User: How can a nanobody grip a surface where methionine, proline and aromatic rings lie among charged lysines and glutamates? The target is the molybdopterin synthase catalytic subunit from Bacteroidota.

Target: MVDIKITEHILDLTDCFALASDHAYGGIASFVGTVRNHTKGKPVTRLEYECYQSMAVKEIQKIADKAISLFSVKNIVVHHRTGVLFPGDAAVIIVVSDGHRNAVFDACSFMIENIKKTVPIWKKEIFEDGEEWVSAHP

Starting nanobody: QVQLVESGGGLVQVGGSLRLSCVVSGSILSNYVWGWYRQAPGKRREMVADISTGGNADYAGSVKGRFTISRDNAKKTSYLQMNNVKPEDTGVYYCRLVNPREYWGQGTQVTVSS

Predicted structure:
């Protein structure tokens, strides 16, 4: 099962966990990416996320399908927020379930690393003295 | 400054093939979406195809199975392979890049003749 949501609404880890747990009989791992309050020593006042939504969903699905094949996990939930976020807000929640031992951790790590590489989601960091577009790619 | 330059347009006979290219120059983020759009005289500009950095492509129903979008990330280039062209494929073809700012090329004319 793969559940993907790209939304301007506040992300809900409890909902993401419930979606991943409906059929889970194994381990569960999650990653929550939050907005940091600093970048390169400068305070960040907010982030603005832009998304090419149709392609973003297809890219996340492709990554999730690959993770299921590679790690033999069954459930992947990916919820990503767009729009205006403030320090401490969750920008992305990933939950992976129904895999053995390290499989859920490895799949979760695979998901976040590959989302950053190819998914067309961009962030603009807003500082007190300016702003800068940054790729989701590290 | 970011610039897009299309090439490869021209005259092509019905049922023929044509390959369009678009090259981006300037400073852009590494993750971006290519698109190809077209516009016939007096009509709205319409999507033809787009392709993500990861290679996922979407097509307008009118060109699916006949046109193929591709990209070469190392060359910062997108291609539109137009096969089995029809008279309704005539128009100005524009490449588009989203990153997340939207950039457009100047357009290249494609004319399908019988």
């Amino acid at each position: 099962m793969v559940d993907i949501k790209i939304t301007e609404h506040i992300l809900d880890l409890t909902d993401c966990f419930a979606l991943a747990s409906d059929h889970a009989y194994g381990g569960i791992a999650s990653f929550v990416g939050t907005v940091r309050n600093h970048t390169k020593g400068k305070p960040v006042t907010r982030l603005e996320y832009e998304c090419y939504q149709s392609m973003a969903v297809k890219e996340i699905q492709k990554i999730a399908d690959k993770a299921i094949s590679l790690f033999s996990v069954k459930n992947i939930v990916v919820h990503h927020r767009t729009g205006v976020l403030f320090p401490g807000d969750a920008a992305v929640i990933i939950v992976v379930s129904d895999g053995h031992r390290n499989a859920v951790f490895d799949a979760c790590s695979f998901m976040i690393e590959n989302i950053k590489k190819t998914v067309p989601i961009w962030k603009k960091e807003i500082f007190e003295d300016g702003e800068e577009w940054v790729s989701a790619h590290p | 400054q970011v610039q897009l330059v299309e090439s490869g347009g021209g005259l092509v006979q019905v049922g023929g093939s044509l390959r369009l290219s678009c090259v981006v120059s300037g400073s852009i983020l590494s993750n971006y979406v290519w698109g190809w759009y077209r516009q016939a005289p007096g009509k709205r500009r319409e999507m033809v195809a787009d392709i993500s950095t990861g290679g996922n492509a979407d097509y307008a129903g009118s060109v699916k199975g006949r046109f193929t979008i591709s990209r070469d990330n190392a060359k910062k280039t997108s291609y539109l392979q137009m096969n089995n062209v029809k008279p309704e494929d005539t128009g100005v073809y524009y490449c588009r890049l989203v990153n997340p700012r939207e950039y457009w090329g100047q357009g290249t004319q494609v004319t399908v003749s019988s």

Advisor: It has to cover nonpolar groups while leaving charged ones a partner or access to water. All structures and binding effects discussed here are computed, not measured. Numbering is sequential along each chain, and each candidate is compared with the parent, the best design so far.

User: What does I51V do in CDR2?

Advisor: It is predicted to be harmless. Either side chain only grazes target Met55, so the deleted carbon probably contributes little. Without a gain, the parent stays.

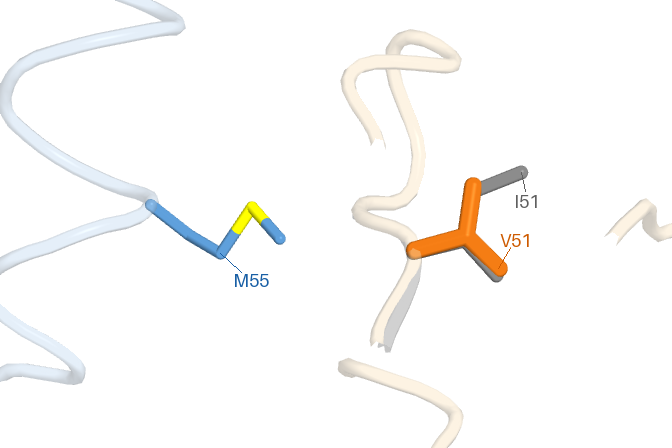
I51V beside target Met55, with the old side chain gray, the new one orange and target residues blue. The close-ups each come from a single predicted structure, whose polar contacts are dashed; the text counts only contacts that most of the models share.

User: And P100W in CDR3?

Advisor: This candidate ties with the parent in silico. Proline rests against target Trp122 and Trp133. Tryptophan keeps the first and trades the second for target Glu48, Glu50, Lys123, Lys124 and Val134, so a wider footprint need not be a better one.

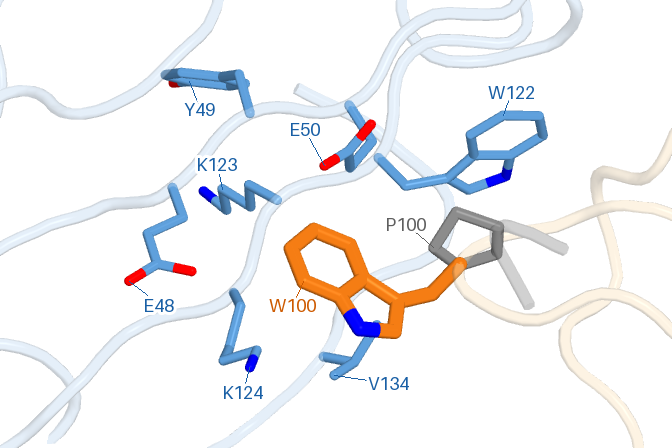
P100W with target Glu48, Glu50, Trp122, Lys123, Lys124 and Val134.

User: What about L29R in CDR1?

Advisor: The substitution is predicted to be harmless. Leucine meets target Val134 and Ser135, while arginine meets target Trp133 and Ser135. The position may be exposed enough to keep a charge in water.

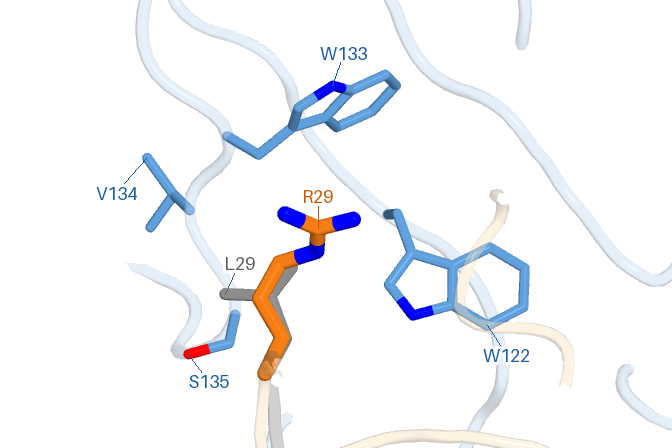
L29R near target Trp133, Val134 and Ser135.

User: How does S52W fare in CDR2?

Advisor: It underperforms badly in silico. The binder's serine sits against target Met55 and hydrogen-bonds to target Glu59. With tryptophan, no reliable binding arrangement emerges, which suggests there is no room for its rings.

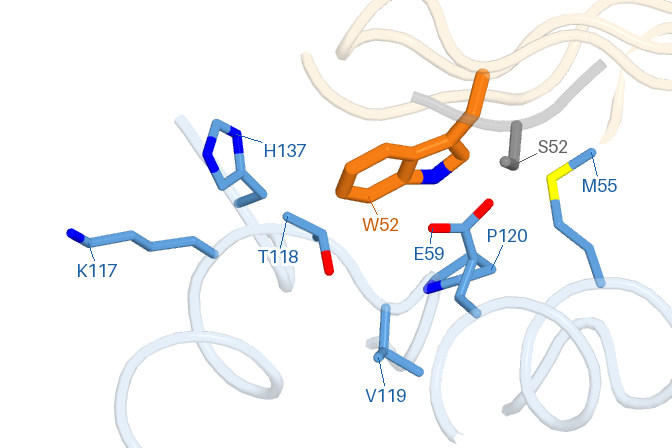
S52W among target Met55, Glu59, Thr118 and Pro120.

User: And D50Y, also in CDR2?

Advisor: It is predicted to be very harmful. Binder Asp50 hydrogen-bonds to target Tyr52 and touches target Met55, whereas the tyrosine candidate cannot be placed with confidence. Added bulk or loss of the carboxylate could be responsible.

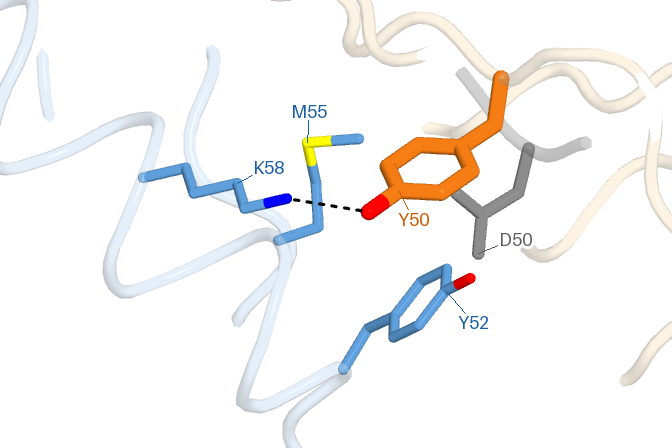
D50Y with target Tyr52, Met55 and Lys58.

User: What happens with S30Y in CDR1?

Advisor: The computed result is level with the parent. Serine skims target Ser135 and His137. Tyrosine leans more fully on that histidine, but this apparently peripheral contact brings no advantage.

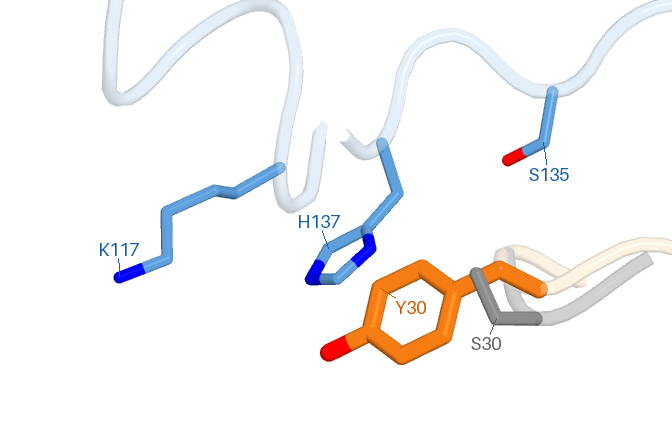
S30Y near target Lys117, Ser135 and His137.

User: What does N56V do in CDR2?

Advisor: It outperforms the parent in silico and is carried forward. Asparagine lies against target Lys58 and Glu59, hydrogen-bonding to the glutamate. Valine gives up that bond, keeps both neighbors and reaches target Met55. Lysine and glutamate have nonpolar stems beneath their charged tips, and a compact hydrophobic group may suit those stems better than an amide does.

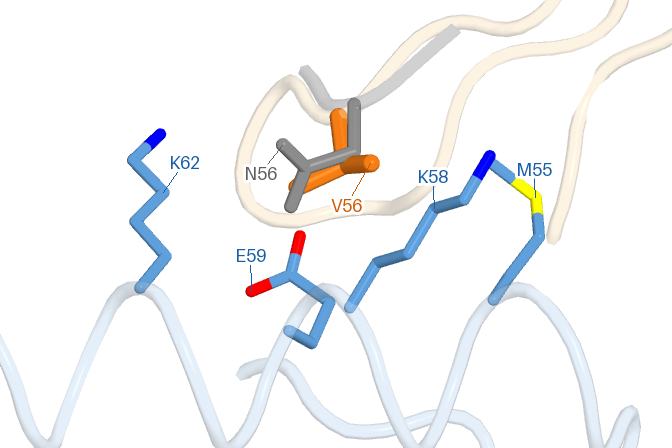
N56V beside target Met55, Lys58, Glu59 and Lys62.

User: On that parent, what about N99G in CDR3?

Advisor: It is predicted to be harmless and is not kept. Both residues only brush target Trp122, so the side chain seems dispensable. Binder Asn31 rearranges its hydrogen bonds nearby without a net benefit.

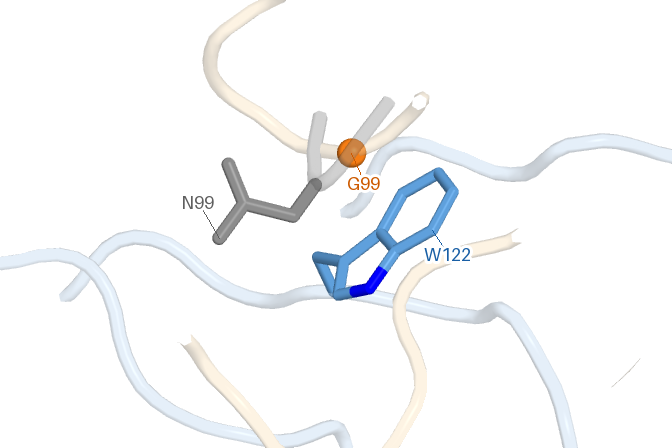
N99G next to target Trp122.

User: And D58L in CDR2?

Advisor: The candidate matches the parent in silico, so aspartate stays. Binder Asp58 forms a salt bridge with target Lys58, while leucine rests against that lysine and target Met55. Nonpolar contact may compensate for the lost charge pair.

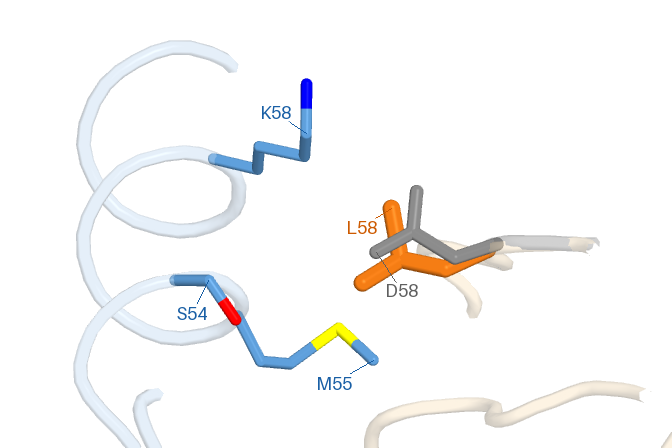
D58L with target Ser54, Met55 and Lys58.

User: How does S52T fare?

Advisor: It is predicted to be helpful and joins N56V in the parent. Threonine keeps serine's contact with target Met55 and its hydrogen bond to target Glu59, and also reaches target Pro120. Its extra methyl plausibly fills a small nonpolar gap. Elsewhere, binder Val98 regains a contact with target Trp122 that was lost with N56V, while binder Gly54 loses its backbone bond to target Glu59.

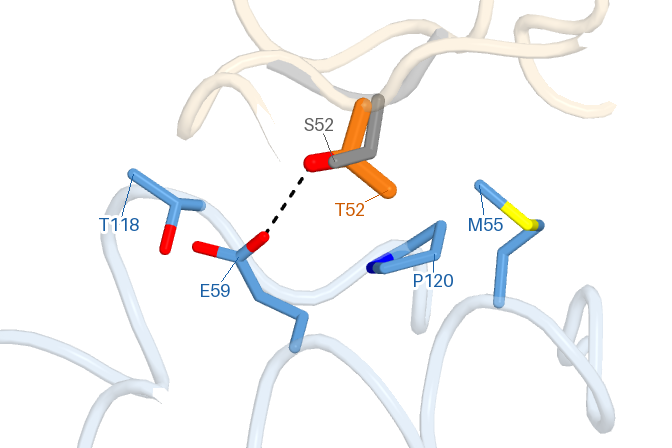
S52T among target Met55, Glu59, Thr118 and Pro120.

User: What about P100K?

Advisor: It underperforms by a wide margin in silico. Proline in this parent touches target Glu50, Trp122 and Trp133. Lysine keeps only the tryptophans and forms no salt bridge with the glutamate. Since tryptophan is tolerated here on the earlier parent, losing proline's rigidity is an incomplete explanation. A flexible, charged chain may fit this patch poorly.

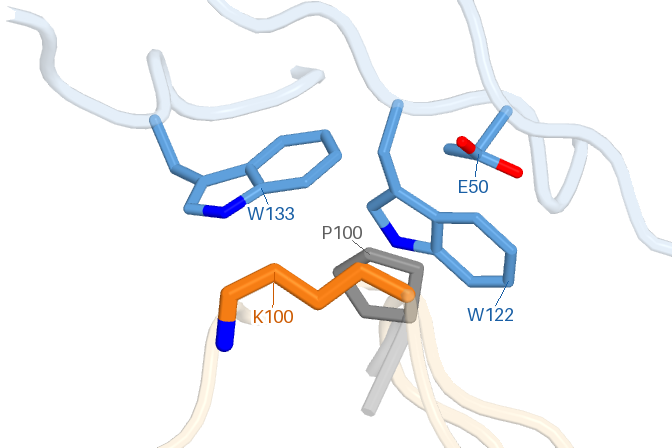
P100K with target Glu50, Trp122 and Trp133.

User: And T53A in CDR2?

Advisor: This one is predicted to be harmless, leaving the parent unchanged. Alanine touches target Thr118 just as threonine does, so the hydroxyl and branch appear unnecessary.

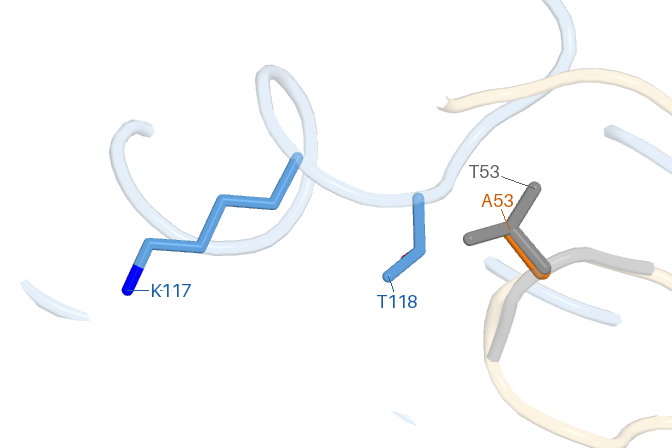
T53A near target Lys117 and Thr118.

User: What does T52V do?

Advisor: It draws level in silico, and threonine stays. Valine loses the hydrogen bond to target Glu59 but still touches that residue, along with target Met55 and Pro120. The two side chains have similar shapes, which suggests that fit matters more here than the hydroxyl.

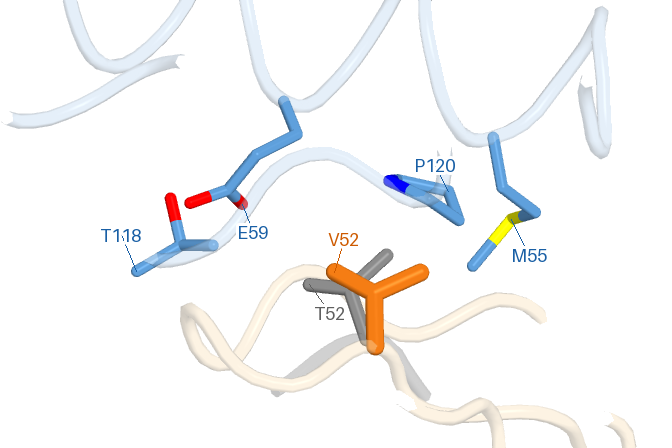
T52V among target Met55, Glu59, Thr118 and Pro120.

User: How about L29P?

Advisor: It is predicted to be harmless but is not adopted. Leucine in this parent spans target Trp133, Val134 and Ser135, while proline scarcely reaches the serine. Together with L29R, this implies that leucine's contacts count for little.

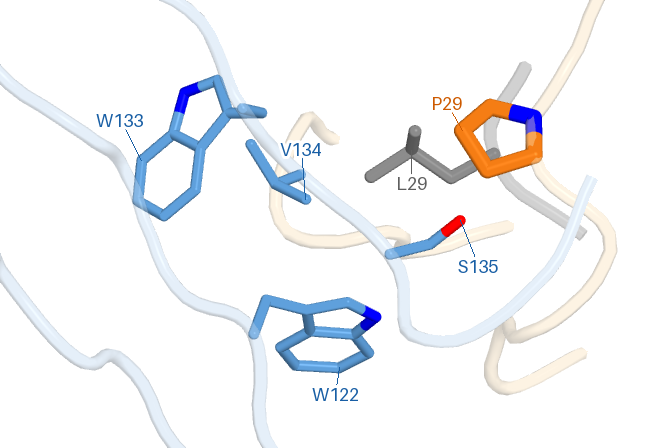
L29P near target Trp133, Val134 and Ser135.

User: What happens with T52F?

Advisor: The candidate underperforms severely in silico. Threonine's fit against target Met55, Glu59 and Pro120 gives way to a complex that cannot be modelled confidently. As with tryptophan, the ring is probably too large.

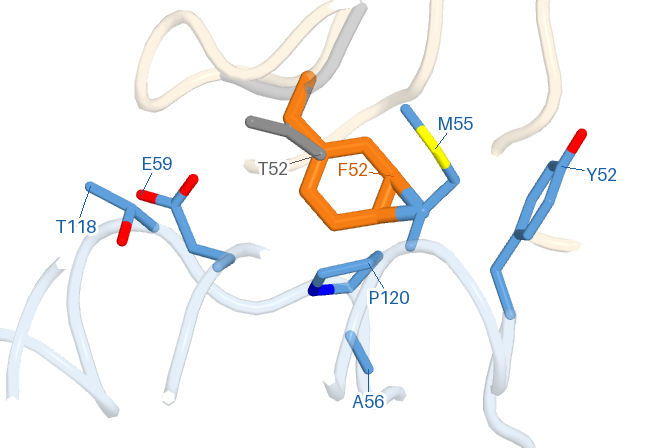
T52F with target Tyr52, Met55, Glu59 and Pro120.

User: And G54F in CDR2?

Advisor: It is predicted to be strongly harmful. Glycine's backbone hydrogen-bonds to target Lys62. With phenylalanine, the backbone bonds to target Glu59 instead, and the residue also touches target Lys62, Ile63, Lys66 and Thr118. These added contacts do not explain the result. The loop may need glycine's conformational freedom, or the ring may shift the binder, whose Val98 loses contact with target Tyr52.

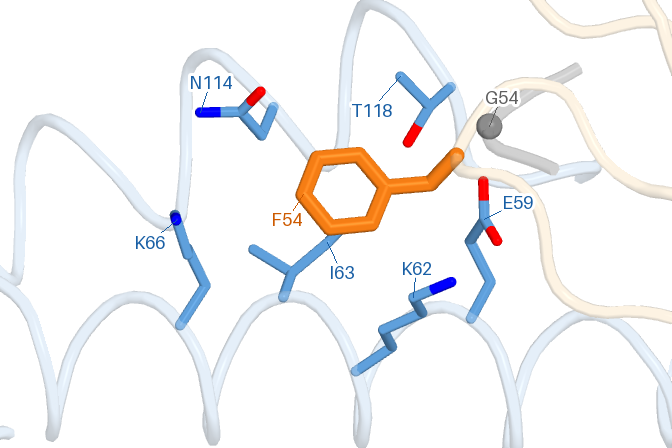
G54F beside target Glu59, Lys62, Ile63, Lys66 and Thr118.

User: Which design comes out best overall?

Advisor: N56V+S52T, which far outperforms the starting nanobody in silico, although its interface is predicted with only moderate confidence.

Final nanobody: QVQLVESGGGLVQVGGSLRLSCVVSGSILSNYVWGWYRQAPGKRREMVADITTGGVADYAGSVKGRFTISRDNAKKTSYLQMNNVKPEDTGVYYCRLVNPREYWGQGTQVTVSS

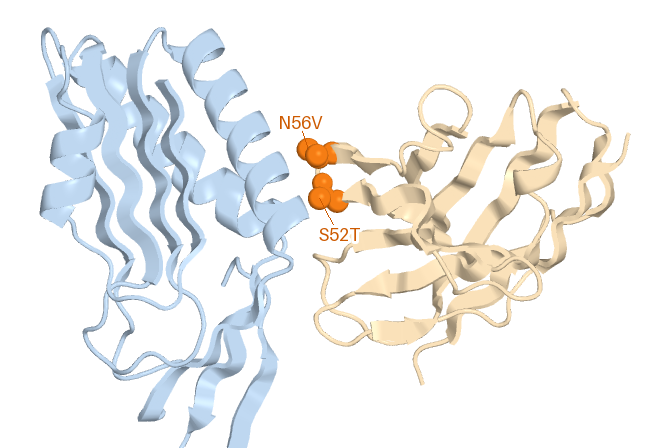
The whole final complex, with the target pale blue, the binder pale orange and the N56V+S52T side chains as orange spheres.

User: What does this target want from a binder?

Advisor: The predictions favor compact CDR2 side chains against target Met55, Pro120 and the stems of Lys58 and Glu59. On the binder, that means threonine or valine at 52 and valine at 56, with Asp50 kept as a partner for target Tyr52 and Gly54 kept beside target Lys62. Binder position 58 accepts either aspartate or leucine.

The rest of the modelled interface centers on target Tyr52, Pro120 and Trp122, met by binder Asn31, Val33, Arg96 and Val98, whose importance is untested, and by position 100, where proline or tryptophan serves. Binder positions 29, 30, 51, 53 and 99 tolerate the substitutions tried without gaining from them.

The predictions disfavor aromatic rings at binder positions 50, 52 and 54, and lysine at 100. They favor a close fit by small, branched side chains over simply touching more of the target.